Reading a nanobody's interface with a redoxin domain protein

The starting design is a nanobody that meets its target, a redoxin domain-containing protein from a Methanomassiliicoccales archaeon, mainly through CDR2 and CDR3. Every structure here is computed, and every gain, loss or tie is an estimate rather than a measurement.

Target: MTIQPDSHLKVGMKAPDFCLPGSPTCDFRLSQEVKNGPVVVHFYVSDFGIMCNIVMKTFVKYKDEFDDLGVQFVGISVDDPPLHGVWKGKLKIPFKLLSDEEGKVAKEYGVLMEDELYFKLANRAVFLVDKEMEIRFRWVAHDPAYEPNYEEVMEAVRDLVKGHP

Starting nanobody: QVQLVESGGGLVQPGGSLRLSCAASGFTISDYQMGWYRQAPGKQRELVARFLEEDIIYYADSVKGRFTISGDNAKNTVYLQMNSLKPEDTAVYYCNAFNDFPPDTGRLANYWGQGTQVTVSS

Folding the sequences together gives this model.
């Protein structure tokens, strides 16, 4: 059992800014992107992982609702952009996948796993960031083998949009 | 006991070839995404080649056409054939066995070997 420490980032705190490459090839700067709508920031362990496949396929089911609500979804892992491209193609992932190859962003979000078993991989986590860069929802796995409560994530997304029409 | 043991590293001239081996014990390699990573001094560990799914193999752009990953299930061993070696390929090479299995299986896996040094210099 590889219990992971919780993140220091709590609801109401400012989300650390970042600029990351991804697939498709674009720079994603969080502080600029939130001006177009809230962002669900999803950290995950690695492309093609069994639980990563399951979790990502589940979020894909909400793509139309994210679009209708004007909410962006991005995935972040340490995998490089070409590997993201292969995974996106295989699973038909419509979201941007960002490459945090050095684990710097995961560390700033308090989700970089530093124990021997998961060396330099991001834990599974979800952060909802509003237009003011404030964290409005967060979930950090105590064990990367577990998945988020998707209904709680979507309730937070809907509540945020309803409160900020 | 889970163990990955790399071998086959060494000193080679540019244009030369090496074959790395990764012998696994304590688990069956076909149950995992087996792969090779490398780390040059002062750089981050980077993915070189990895079995992703049944018939999909990933290669980093810097090694495509020169490196080939393969497996021998009977020997529980994964190989990295490295041809047309360049000084830029100088690194410690690590074998990795990865999968993030569901909790109900209890098989959490991200195993690393100790690494084998590859040095390409004239």
């Amino acid at each position: 059992m590889t219990i992971q420490p919780d993140s220091h980032l709590k609801v109401g705190m400012k989300a650390p800014d970042f600029c990351l490459p991804g697939s498709p090839t674009c720079d994603f700067r969080l502080s600029q992107e939130v001006k177009n709508g809230p962002v669900v920031v999803h950290f995950y362990v690695s492309d093609f992982g069994i639980m990563c496949n399951i979790v990502m396929k589940t979020f894909v089911k909400y793509k139309d609702e994210f679009d209708d609500l004007g909410v962006q979804f991005v995935g972040i892992s340490v995998d490089d952009p070409p590997l993201h491209g292969v995974w996106k193609g295989k699973l038909k992932i419509p979201f941007k996948l960002l490459s945090d190859e050095e684990g710097k962003v995961a560390k700033e979000y308090g989700v970089l796993m530093e124990d021997e078993l998961y060396f330099k991989l991001a834990n599974r986590a979800v952060f909802l960031v509003d237009k003011e860069m404030e964290i409005r929802f967060r979930w950090v796995a105590h064990d990367p083998a577990y998945e988020p409560n998707y209904e709680e994530v979507m309730e937070a997304v809907r509540d945020l949009v309803k409160g900020h029409p | 006991q889970v163990q990955l043991v790399e071998s086959g590293g060494g000193l080679v001239q540019p244009g030369g070839s090496l074959r790395l081996s990764c012998a696994a014990s304590g688990f069956t390699i076909s149950d995992y995404q087996m792969g090779w990573y490398r780390q040059a001094p002062g750089k981050q560990r980077e993915l070189v080649a990895r079995f992703l799914e049944e018939d999909i193999i990933y290669y980093a752009d810097s090694v495509k056409g020169r490196f080939t990953i393969s497996g021998d299930n009977a020997k529980n061993t994964v190989y990295l054939q490295m041809n047309s070696l360049k000084p830029e390929d100088t690194a410690v090479y690590y074998c990795n066995a990865f999968n993030d299995f569901p909790p109900d299986t209890g098989r959490l896996a991200n195993y690393w070997g100790q690494g084998t040094q590859v040095t390409v210099s004239s």

Numbering runs sequentially along each chain, not by an antibody scheme. The binder's Q33, L52 and E53 gather around target F48, while its Y58 lies against the helix carrying P82 and L83. CDR3 covers the target's V45 to C52, where a loop enters a helix, and reaches L117 and Y118.

Problem. Binder Q33, in CDR1, touches target F48 and hydrogen-bonds to its backbone. What does Q33Y do?

Solution. Predicted binding is reduced. Tyrosine keeps both interactions, while binder Y111 loses target L117. The local contacts do not explain the decline.

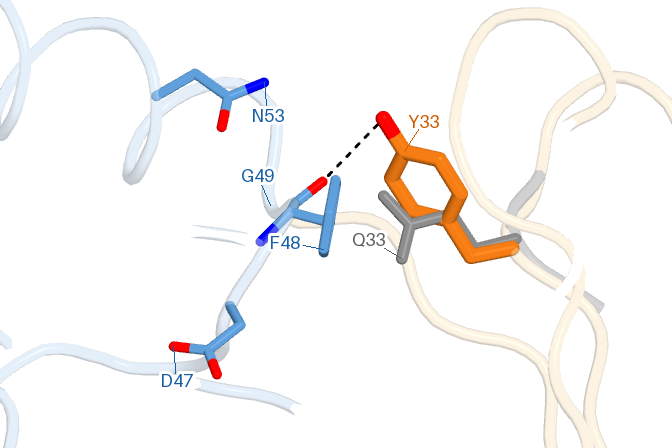
Q33Y beside target D47, F48, G49 and N53, with the old side chain gray, the new one orange and target residues blue. Throughout, dashed lines are the polar contacts of just the one model drawn; some don't hold up in repeat predictions, and the text doesn't count them.

Problem. Binder Y58 hydrogen-bonds to target D80 and rests against P82 and L83. How does Y58R compare?

Solution. Predicted binding is essentially unchanged, so tyrosine stays. Arginine forms a salt bridge with D80, which may just offset the lost nonpolar contact.

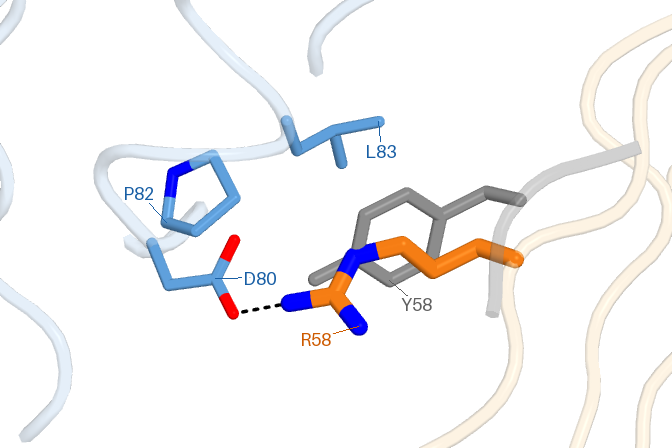
Y58R with target D80, P82 and L83.

Problem. Binder L52, in CDR2, touches both F48 and L83 of the target. What follows from L52F?

Solution. The modelled interface deteriorates. Phenylalanine keeps only F48, and CDR3 loses contacts with target L117 and Y118, although polar contacts appear elsewhere. The larger ring may shift how the binder sits.

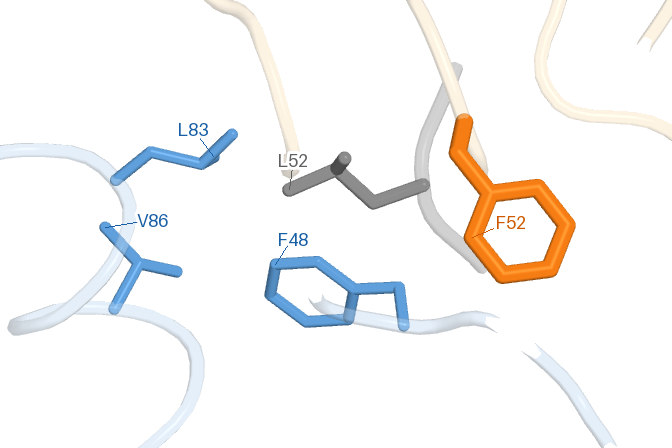
L52F with target F48, L83 and V86.

Problem. Binder L108, in CDR3, lies against target Y118. What happens with L108R?

Solution. This variant is expected to be a weaker binder. Arginine touches target L117 instead, binder A109 takes over Y118, and binder Y111 loses L117. A charged group probably suits this largely nonpolar patch less well.

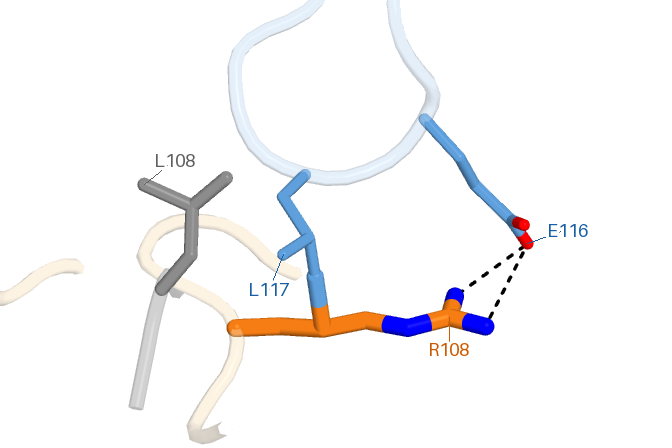
L108R near target E116 and L117, with the old binder laid onto the new pose.

Problem. Binder N99 touches target I50 and hydrogen-bonds to its backbone. How does N99F fare?

Solution. Predicted binding falls. The ring still meets I50 but cannot make the hydrogen bond, suggesting that a small polar residue fits better.

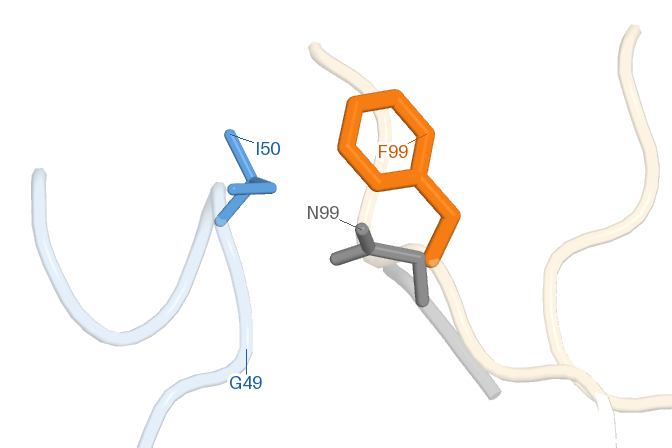
N99F with target G49 and I50.

Problem. Binder Y58 spans target D80, P82 and L83. What is the effect of Y58P?

Solution. The modelled interface holds about level, and tyrosine again stays. Proline touches only L83, and binder Y111 loses L117. New contacts from binder I56 to target F48 and binder F101 to target M51 may compensate.

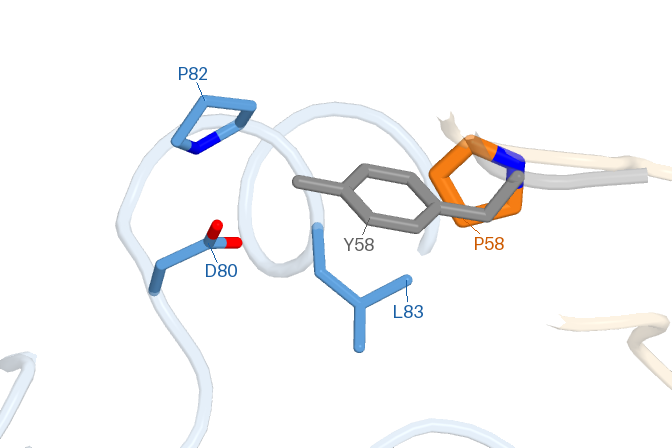
Y58P with target D80, P82 and L83.

Problem. Binder R50 hydrogen-bonds to the backbone of target D47. What comes of removing its side chain with R50G?

Solution. Predicted binding hardly moves, and the replacement is not kept. Glycine makes no lasting contact, binder Q33 loses its bond to F48, and binder F101 gains M51. The arginine's bond appears dispensable.

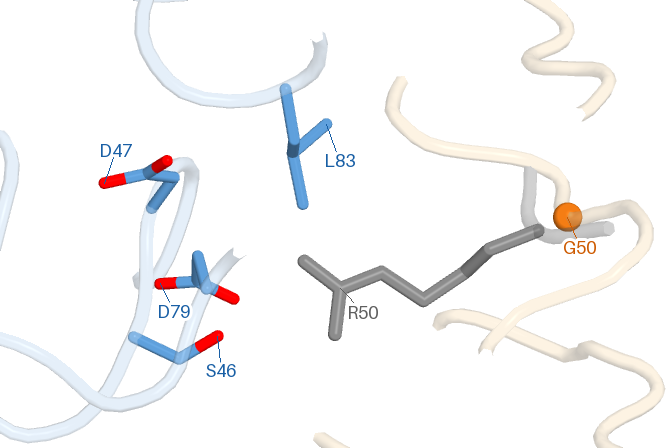
R50G with target S46, D47, D79 and L83.

Problem. The hydroxyl of binder Y58 is its likely link to target D80, while its ring meets P82 and L83. What does Y58F do?

Solution. Predicted binding is improved, and this variant becomes the working design. Phenylalanine gives up D80, keeps P82 and L83, and adds V86. Binder F101 gains M51, but it also does so in the neutral arginine and proline variants, so fuller nonpolar coverage of this helix is the likelier reason.

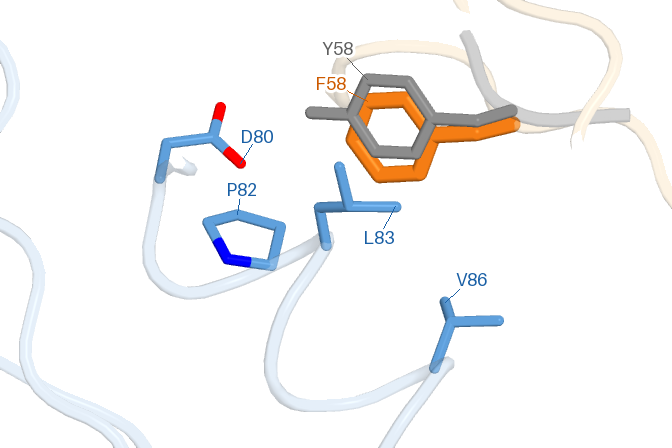
Y58F with target D80, P82, L83 and V86.

Problem. In the working design, binder F98 sits against target V45 and S46. What about F98T?

Solution. The variant is expected to be a much weaker binder. It cannot be placed reliably on the target, so no new contacts can be read. Threonine may be too small to stand in for the ring.

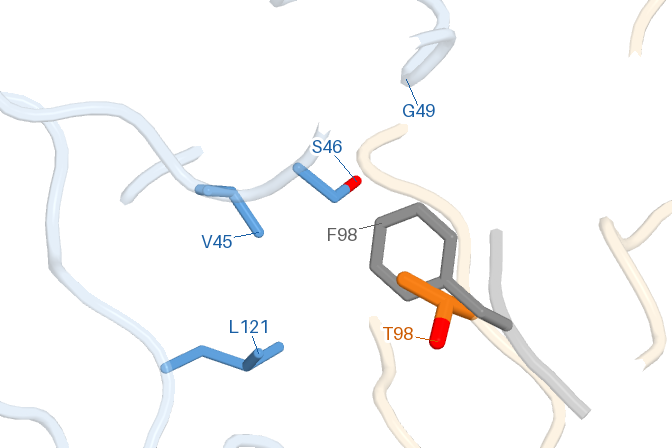
F98T with target V45, S46, G49 and L121.

Problem. Binder N99 now only grazes target I50. How does N99P compare?

Solution. Predicted binding drops sharply, and no trustworthy binding arrangement emerges. Losing so light a contact hardly explains this. Proline restricts the backbone and may distort CDR3 between F98 and D100.

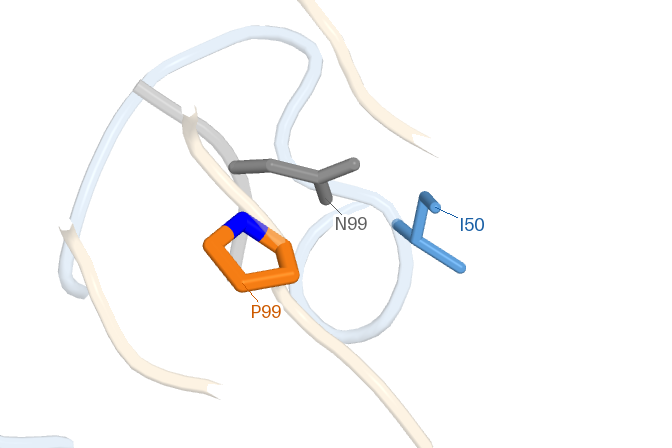
N99P beside target I50.

Problem. Binder R50 still bonds to the backbone of target D47. What is the result of R50H?

Solution. The modelled interface worsens. Histidine finds no consistent partner on the target. Glycine loses the same bond without penalty, albeit before Y58F, so the ring itself may fit poorly.

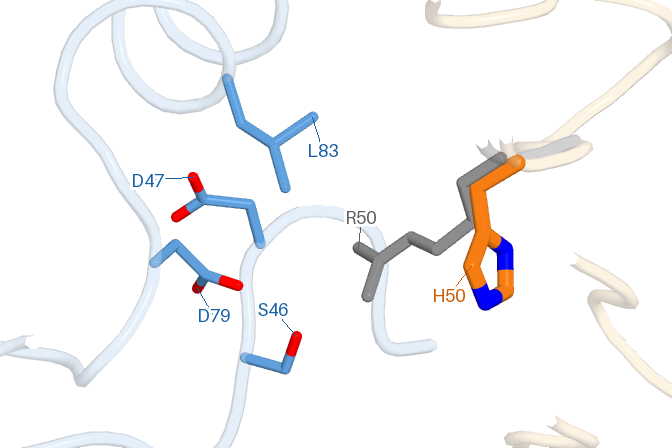
R50H with target S46, D47, D79 and L83.

Problem. Binder F98 covers target V45 and S46. What happens when F98L puts another nonpolar residue there?

Solution. Predicted binding is reduced, though less than with threonine. Leucine merely brushes target S46 and L121, and binder F101 loses M51 and A145, despite some gains elsewhere. Both replacements suggest that this site needs a broad ring.

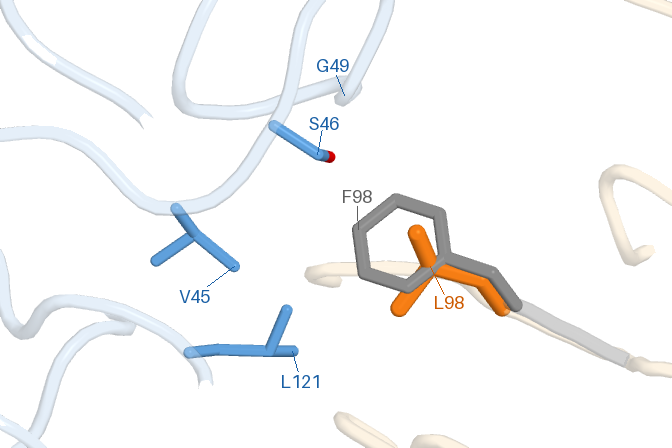
F98L with target V45, S46, G49 and L121.

Problem. Binder A109 makes only faint contact with target Y118. What does A109Y bring?

Solution. A weaker binder is expected. Tyrosine does settle against Y118, and binder R50 and P103 gain contacts, but binder F101 loses M51 and A145. Added bulk may rearrange the loop at a net cost.

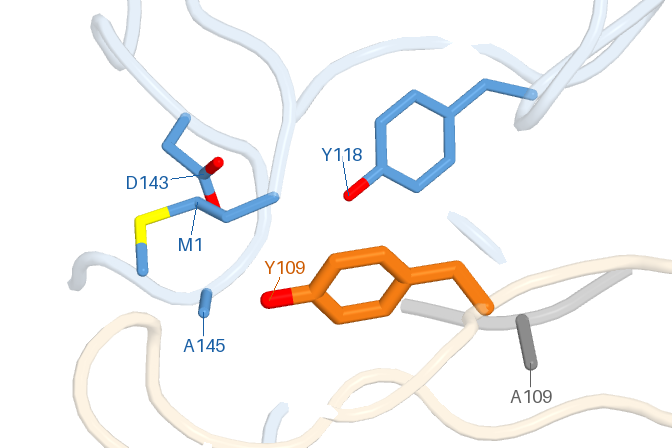
A109Y with target M1, Y118, D143 and A145.

Problem. Binder Y111, at the end of CDR3, touches target L117. How does Y111V fare?

Solution. The modelled interface deteriorates greatly. Valine falls out of contact, binder F101 loses M51 and A145, and binder L108 loses a backbone bond to Y118, though R50 and N99 gain hydrogen bonds. Since Y58P loses the L117 contact harmlessly, the tyrosine may matter more for supporting CDR3.

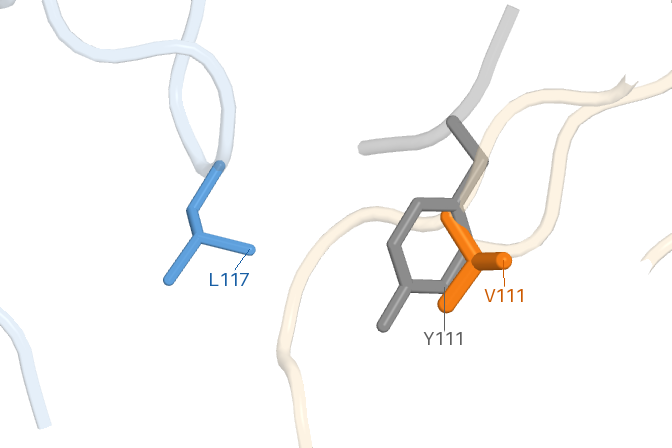
Y111V beside target L117.

Problem. Binder D100 nestles against target G49, I50 and M51 and hydrogen-bonds to the backbone of I50, M51 and C52. What follows from D100V?

Solution. Predicted binding declines. Valine touches V45 and M51 and makes a backbone-to-backbone bond with M51, while binder F98 and F101 lose contacts. Aspartate probably caps the exposed backbone NH groups where the target helix begins, which a nonpolar side chain cannot do.

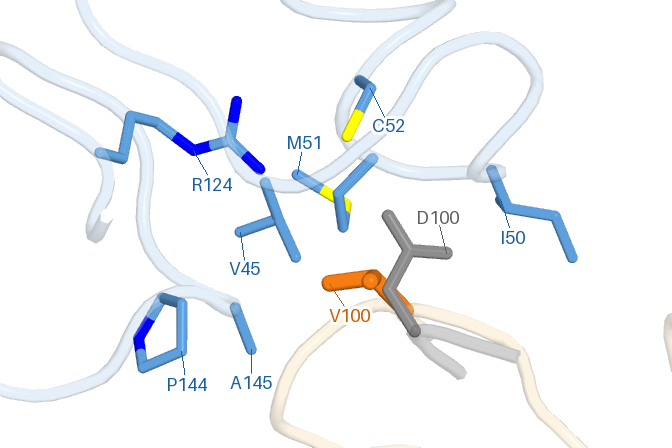
D100V with target V45, I50, M51, C52, R124, P144 and A145.

Problem. Binder F101 lies against target I50, M51 and A145. What is the effect of F101Y?

Solution. This variant is expected to be a stronger binder and is carried forward. Tyrosine keeps all three contacts, binder R107 gains target M1, and binder L108 loses its backbone bond to Y118. The hydroxyl has no evident bonding partner, so the cause is unclear.

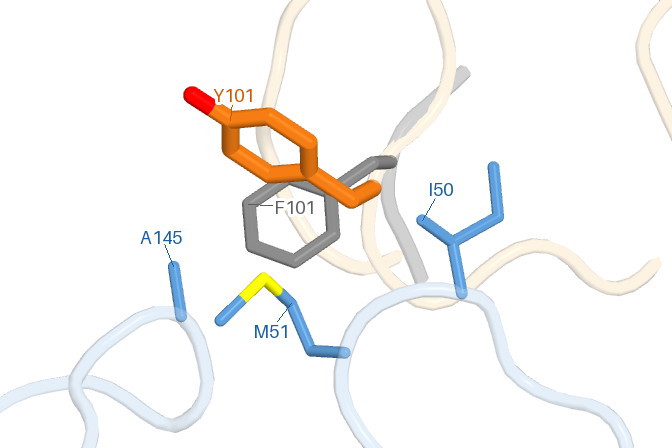
F101Y with target I50, M51 and A145.

Problem. Binder Y111 now only skims target L117. What does Y111I do?

Solution. Predicted binding is greatly reduced. Isoleucine, like valine, holds no contact with the target. So small a loss cannot explain the drop, which again hints that the ring supports the loop.

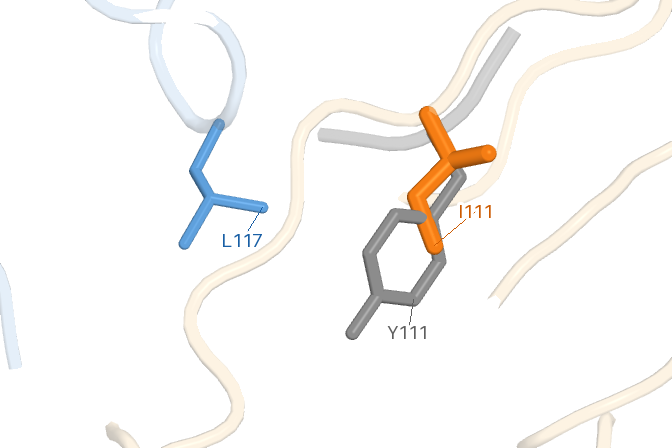
Y111I beside target L117.

The best design carries Y58F and F101Y. It is expected to be a much stronger binder than the start, although confidence in its modelled interface is moderate.

Final nanobody: QVQLVESGGGLVQPGGSLRLSCAASGFTISDYQMGWYRQAPGKQRELVARFLEEDIIFYADSVKGRFTISGDNAKNTVYLQMNSLKPEDTAVYYCNAFNDYPPDTGRLANYWGQGTQVTVSS

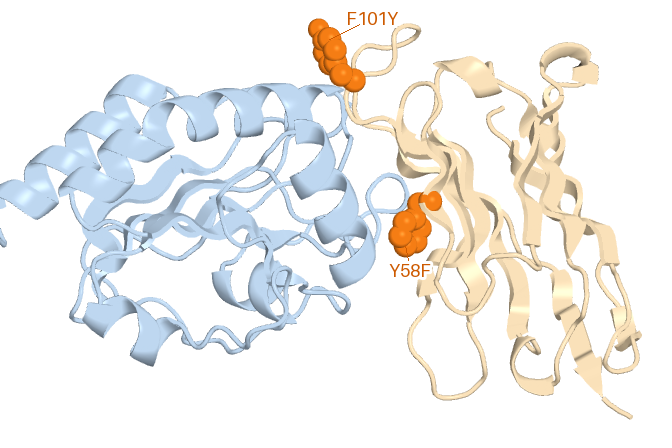
The final complex, with the target pale blue, the binder pale orange and the side chains that differ from the start as orange spheres.

For this target, the predictions favor a CDR3 with phenylalanine at 98 over target V45 and S46, aspartate at 100 against the start of the I50 helix, and tyrosine at 101 beside I50, M51 and A145. They also favor phenylalanine at binder position 58 along P82, L83 and V86, with glutamine at 33 and leucine at 52 around F48. Binder N99, L108 and Y111 are best retained, even where direct contact is light.

The predictions disfavor added rings at binder positions 33, 52, 99 and 109, histidine at 50, proline at 99, arginine at 108, valine at 100, and smaller side chains at 98 or 111. A new contact is not enough by itself: it has to be weighed against what the rest of the interface gives up.